The starting design is a 65-residue minibinder, two helices joined by a loop, lying against a phospholipid/glycerol acyltransferase domain-containing protein from unclassified Elusimicrobiota. Every structure and binding effect described here is computed, not measured.

Target sequence: MFAAYLRLNFRLRGREVSGLENLPETGAVIVAANHVSLVDPPFIGSTMELVRHTRYLAKGELFRLPVAGWVLRRWGVIPVDRARGDVGAVRRAVSVLRQEGCILVFPEGTRSRGGVPGRPKSGVSLLARESGACVVPARVWDTDRWLGPGKMRLRFGRPFRYDEDGSREGDRRFAERVMREIFSLQAGA

Starting design: SEEKIALAIAVLKIMEKEYDRVEERARRKDEENPDKDDYDDNINDYVDMMQFSLLAFAIVEAILQ

The binder's second helix lays Ile43, Tyr46, Met50, Leu54 and Phe57 along a largely hydrophobic stretch of the target. Its first helix brings Asp20 and Glu23 to the target's Arg111, while the loop meets the target near Arg119 and Ser122. Each variant is made from the incumbent, the best design so far, and compared with it. All mutations are in the binder.

Problem: A variant with Ile9 to Tyr, Glu61 to Leu and Gln65 to Trp is predicted to bind about as well as the incumbent. True or false?

Solution: False; it is predicted to bind far worse, and is dropped. Tyr9 keeps the contact with the target's Leu147, and Trp65 finds no lasting partner. Glu61 hydrogen-bonds to the backbone of the target's Ala3 and Ala4, which leucine's side chain cannot do, and Leu61 shifts to the target's Tyr5 and Leu6. Losing that polar anchor is a plausible cause, though this variant cannot separate the three mutations.

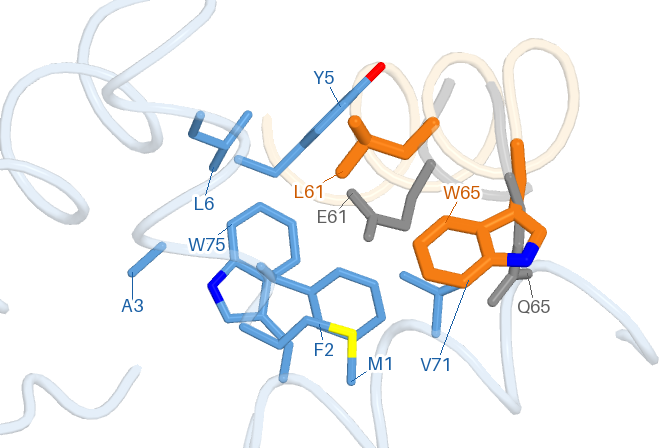
Glu61 to Leu and Gln65 to Trp near the target's Ala3, Tyr5, Leu6, Val71 and Trp75, with old side chains gray, new ones orange and target residues blue. These views use one predicted model apiece and draw its polar contacts as dashes; only those that persist from model to model count as bonds in the text.

Problem: Up, down or flat: where does predicted binding go after Asp48 to Glu?

Solution: Flat, so the incumbent stays. Asp48 forms salt bridges with the target's Lys59 and Arg82, while the longer glutamate pairs only with Lys59. The bridge to Arg82 appears dispensable.

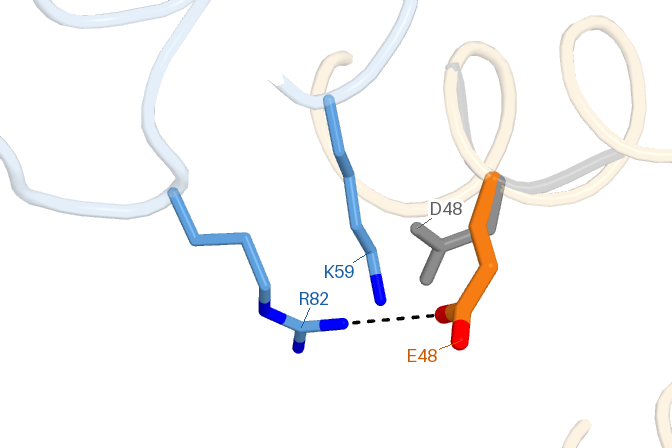
Asp48 to Glu beside the target's Lys59 and Arg82.

Problem: Can you work out whether Arg27 to Gln gives the target a stronger predicted partner than the incumbent?

Solution: No, an equivalent one, and Arg27 remains. Glutamine removes a positive charge from beside the target's Arg113 and rests against its Thr110, but gives up a hydrogen bond to the backbone of its Arg111. The relief and the loss may cancel.

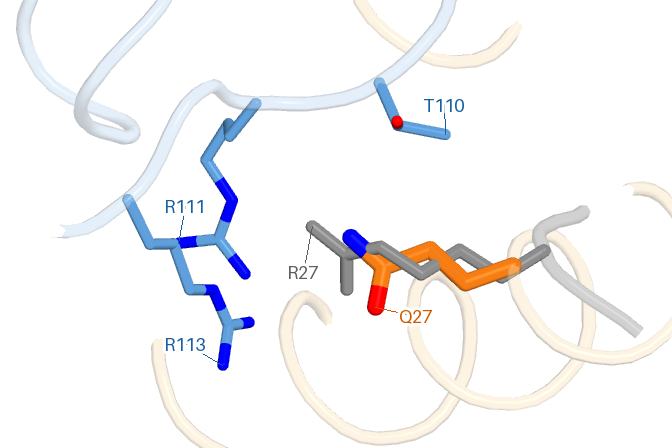
Arg27 to Gln with the target's Thr110, Arg111 and Arg113.

Problem: What does Ala58 to Leu do to binding?

Solution: It greatly weakens predicted binding, so alanine stays. Ala58 nestles among the target's Ala68, Val71 and Trp75. Leucine loses Trp75, and farther along the helix the binder's Met50 parts from the target's Leu104 and Phe106. The larger side chain probably wedges the helix out of place: even a hydrophobic site has a size limit.

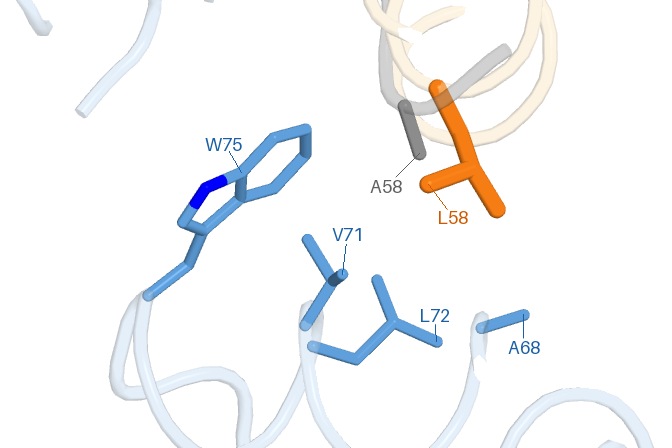
Ala58 to Leu among the target's Ala68, Val71, Leu72 and Trp75.

Problem: Tyr19 to Leu, Glu23 to Asp and Gln51 to Ser together leave predicted binding about the same. True or false?

Solution: False; the variant is predicted to bind better and becomes the incumbent. Leu19 gives up tyrosine's contact with the target's His35 but stays against its Leu38 and Arg111. Asp23 keeps the salt bridge to that arginine. Ser51 keeps the hydrogen bond to the backbone of the target's Lys59 while releasing its Ala58 and Leu62. Meanwhile, the binder's Glu16 now reaches the target's Arg111 and Trp146. Smaller side chains may let the helices settle better, but the credit so far belongs to the group.

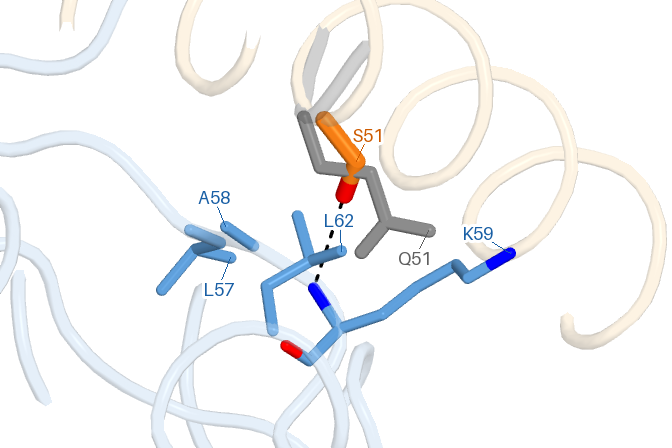
Gln51 to Ser near the target's Leu57, Ala58, Lys59 and Leu62.

Problem: After Asp23 to Glu, is predicted binding up, down or flat?

Solution: Flat, and Asp23 is retained. Glutamate keeps the salt bridge with the target's Arg111, bonds to its backbone and touches the neighboring Thr110, while the binder's Leu19 slips off the target's Leu38. Since either acid serves, the preceding gain probably comes from Leu19, Ser51 or both.

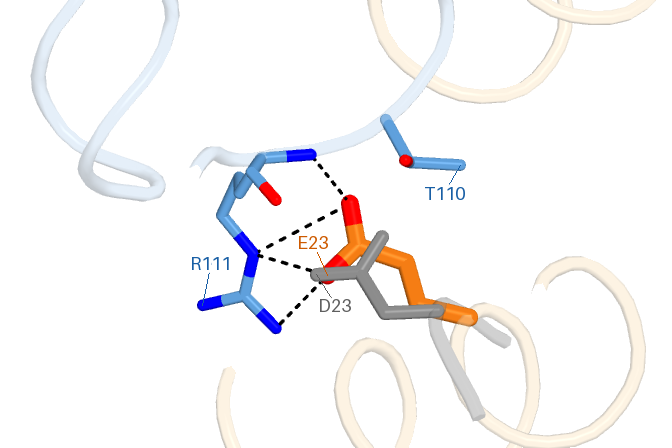
Asp23 to Glu beside the target's Thr110 and Arg111.

Problem: Would you expect Ile5 to Leu, Asp23 to Gln and Gln65 to Met to give the target a stronger partner?

Solution: No, the prediction is an equivalent one, and the incumbent holds. Leu5 adds a contact with the target's Leu8, and Met65 finds its Trp70. Gln23 exchanges the salt bridge with the target's Arg111 for a hydrogen bond to that residue's backbone. Either the charge matters little or the new contacts make up for it.

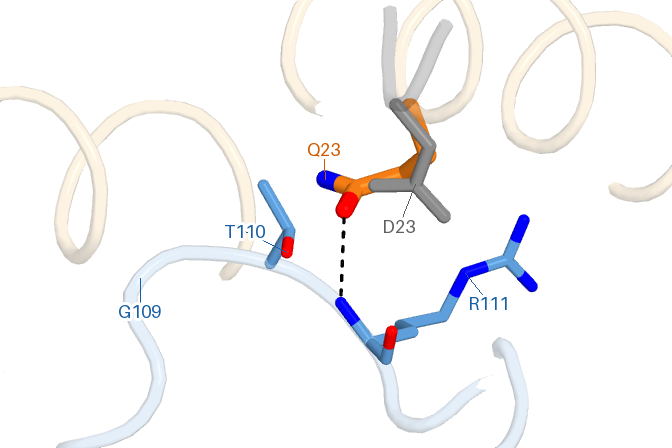
Asp23 to Gln with the target's Gly109, Thr110 and Arg111.

Problem: What does Glu61 to Leu do to binding on its own?

Solution: It weakens predicted binding and is set aside. Leucine still lies against the target's Val71 and Trp75 but loses its Ala4, backbone hydrogen bond included. The binder's Phe57 also leaves the target's Tyr5. A carboxylate suits the exposed backbone NH groups at the start of a helix, which is likely why glutamate does better here.

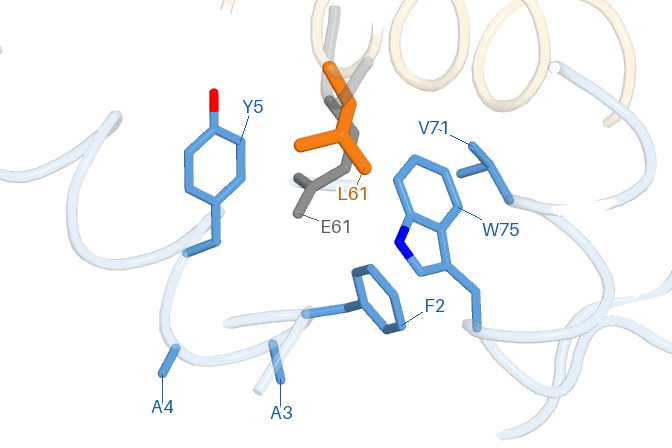
Glu61 to Leu near the target's Ala3, Ala4, Tyr5, Val71 and Trp75.

Problem: The Lys36 to His variant and the incumbent are predicted to bind about equally. True or false?

Solution: True, so Lys36 stays. In this loop position, lysine only grazes the target's Arg119 and histidine only grazes its Lys121, so little seems to be at stake. The binder's Asp30 loses its bridge to Arg119 without evident cost.

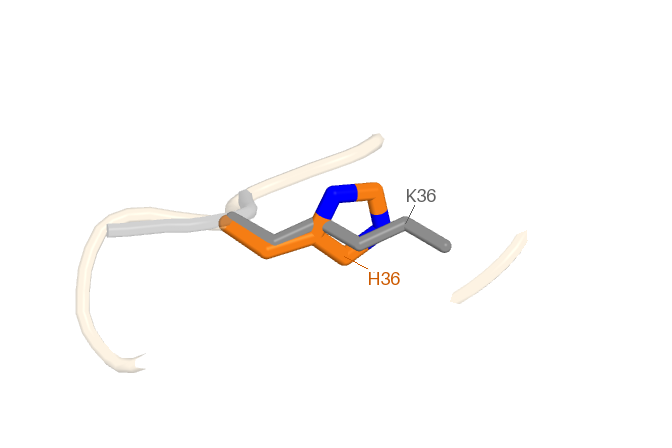
Lys36 to His, with no target residue close enough to be drawn.

Problem: Up, down or flat: predicted binding after Tyr39 to Asp, Ser51 to Met and Glu61 to Gly?

Solution: Down, by a wide margin, and the variant is dropped. It cannot be placed on the target with confidence, so we can reason only from what is removed. Tyr39 leans on the target's Ser122, Leu126 and Arg168 and hydrogen-bonds to its Arg168 and Asp171, while Ser51 and Glu61 both bond to target backbone. Disturbing anchors all along the second helix may be too much, though no single mutation can be blamed.

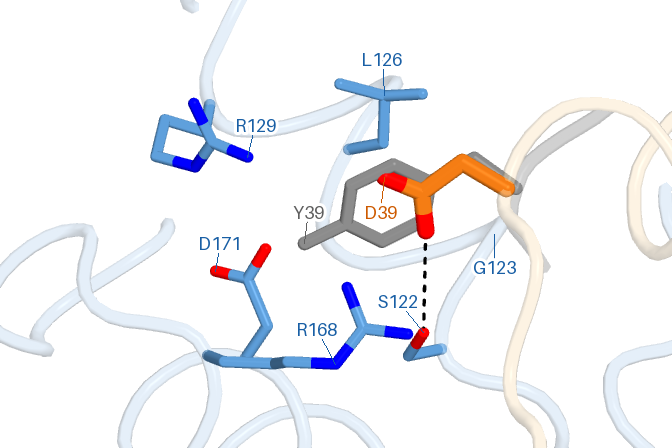
Tyr39 to Asp with the target's Ser122, Leu126, Arg168 and Asp171.

Problem: Can you tell whether Pro34 to Arg, Asp37 to Leu and Asp38 to Asn make a stronger predicted partner for the target?

Solution: No, an equivalent one, and the loop is left as it is. Arg34 brings a like charge near the target's Arg119, Leu37 loses aspartate's hydrogen bonds to the target's Ser122, and position 38 has no stable contact either way. A new salt bridge between the binder's Asp45 and the target's Lys121 may compensate, or the loop may simply contribute little.

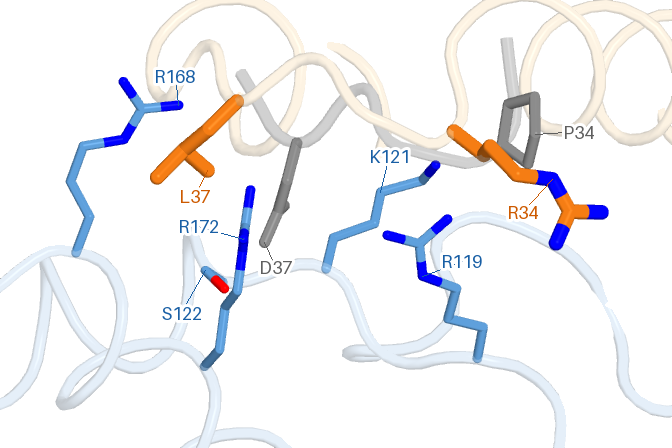
Asp37 to Leu and Pro34 to Arg near the target's Arg119, Lys121, Ser122 and Arg168.

Problem: What does Ala26 to Ile do to binding?

Solution: It strengthens predicted binding, and the variant takes over as incumbent. Alanine hardly reaches the target's Thr110, whereas isoleucine sits against it, and the binder's Arg27 joins in. Threonine's methyl group offers a small nonpolar surface, and the larger side chain probably fills the gap beside it.

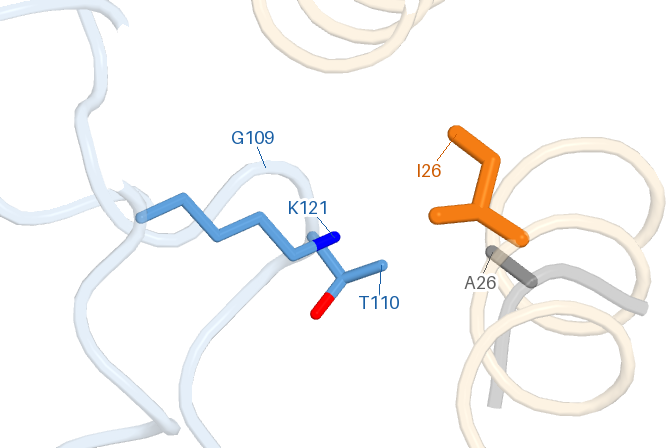
Ala26 to Ile with the target's Gly109, Thr110 and Lys121.

Problem: The Ile43 to Met variant roughly matches the incumbent in predicted binding. True or false?

Solution: True, and Ile43 remains. Methionine keeps the contacts with the target's Ala89, Val90 and Leu127, though not its Gly123. This hydrophobic patch seems to accept more than one nonpolar shape.

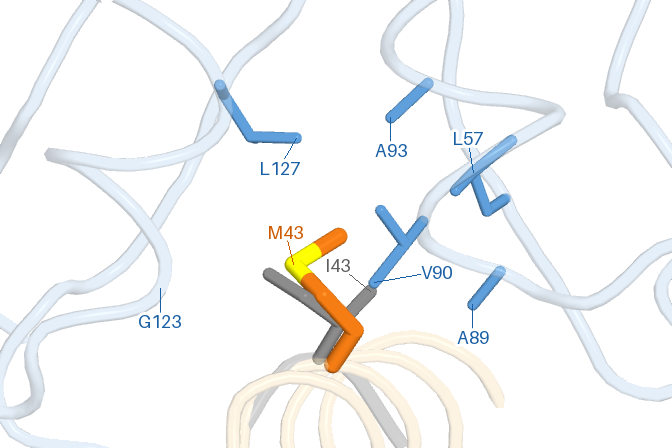
Ile43 to Met among the target's Ala89, Val90, Gly123 and Leu127.

Problem: Does Phe52 to Val send predicted binding up or down, or leave it flat?

Solution: Up, and Val52 joins the incumbent. Both side chains merely brush the target's Leu38, so their own contacts do not explain the gain. The binder's Met15 does now settle against that leucine, perhaps because removing the ring makes room.

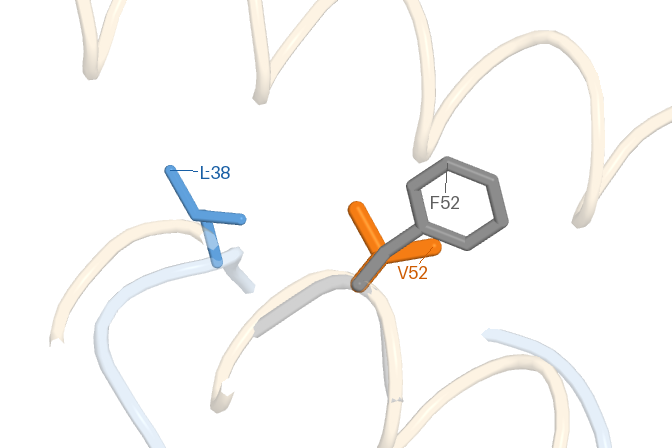
Phe52 to Val beside the target's Leu38.

Problem: Would you expect a stronger partner for the target from Ile43 to Val, Tyr46 to Gln and Gln65 to Trp?

Solution: No, the modelled partner is equivalent, and the incumbent stands. Val43 keeps the target's Ala89, Val90 and Gly123 but loses its Leu127. Gln46 retains only the target's Phe106, where tyrosine also reaches its Leu57, Leu104 and Val105. Trp65 scarcely meets the target. The contacts do not explain why these losses cost so little.

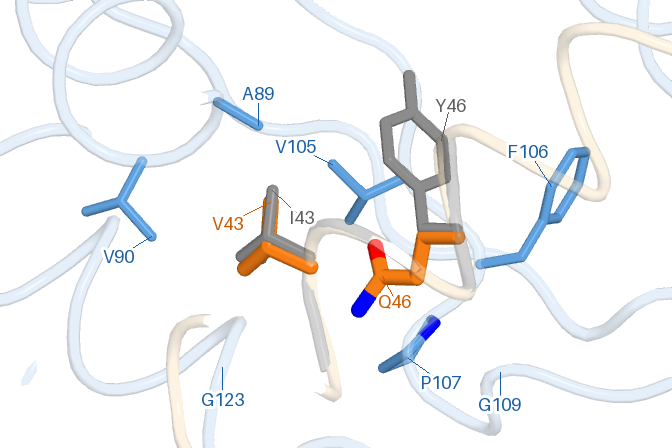
Tyr46 to Gln and Ile43 to Val near the target's Ala89, Val90, Val105, Phe106 and Gly123.

Problem: What does Asp35 to Tyr do to binding?

Solution: Nothing notable; predicted binding holds steady, and Asp35 stays. The aspartate only skims the target's Arg119, and tyrosine finds no lasting contact. A large ring presumably adds little when it has nothing to rest on.

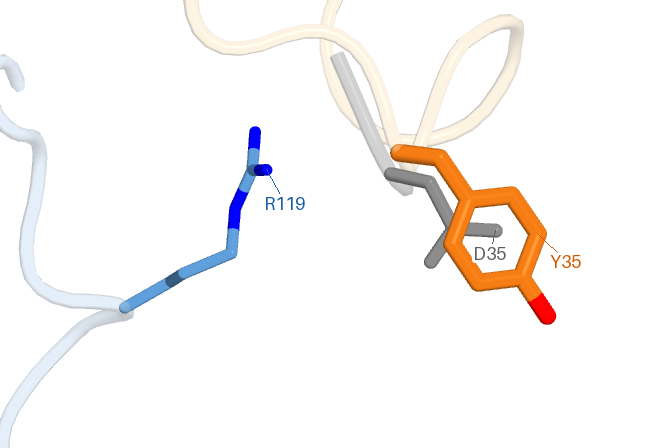
Asp35 to Tyr near the target's Arg119.

The best design of the series carries Tyr19 to Leu, Glu23 to Asp, Ala26 to Ile, Gln51 to Ser and Phe52 to Val. It is predicted to bind far better than the starting design, and its interface is modelled with confidence.

Final design: SEEKIALAIAVLKIMEKELDRVDERIRRKDEENPDKDDYDDNINDYVDMMSVSLLAFAIVEAILQ

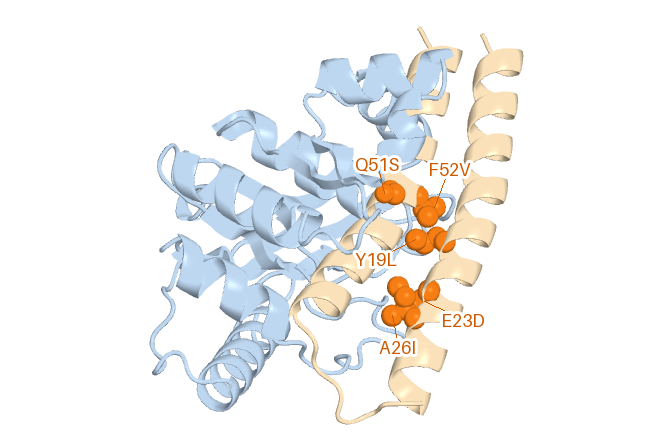
The final complex, with the target pale blue, the binder pale orange and the side chains that differ from the start as orange spheres.

What, then, does this target want from a binder? The predictions favor a second helix with a hydrophobic face and polar anchors near its ends. Met50, Leu54 and Phe57 line that face, although no variant tests them, and position 43 accepts either isoleucine or methionine. Tyr39 appears to secure one end, but it is never changed alone. The clearest preferences lie at the other end: a small alanine at 58, and a glutamate at 61 that can hydrogen-bond to the target's backbone. Leucine is best avoided at both.

Elsewhere, the predictions favor isoleucine at 26 against the target's Thr110, valine over phenylalanine at 52, and the smaller Leu19 and Ser51 taken together. Either acid serves at 23, opposite the target's Arg111. The loop mutations tried make little predicted difference, and a longer list of contacts is no guarantee of a gain. Size seems best judged site by site, adding bulk where there is a gap to fill and avoiding it where the helix already sits close.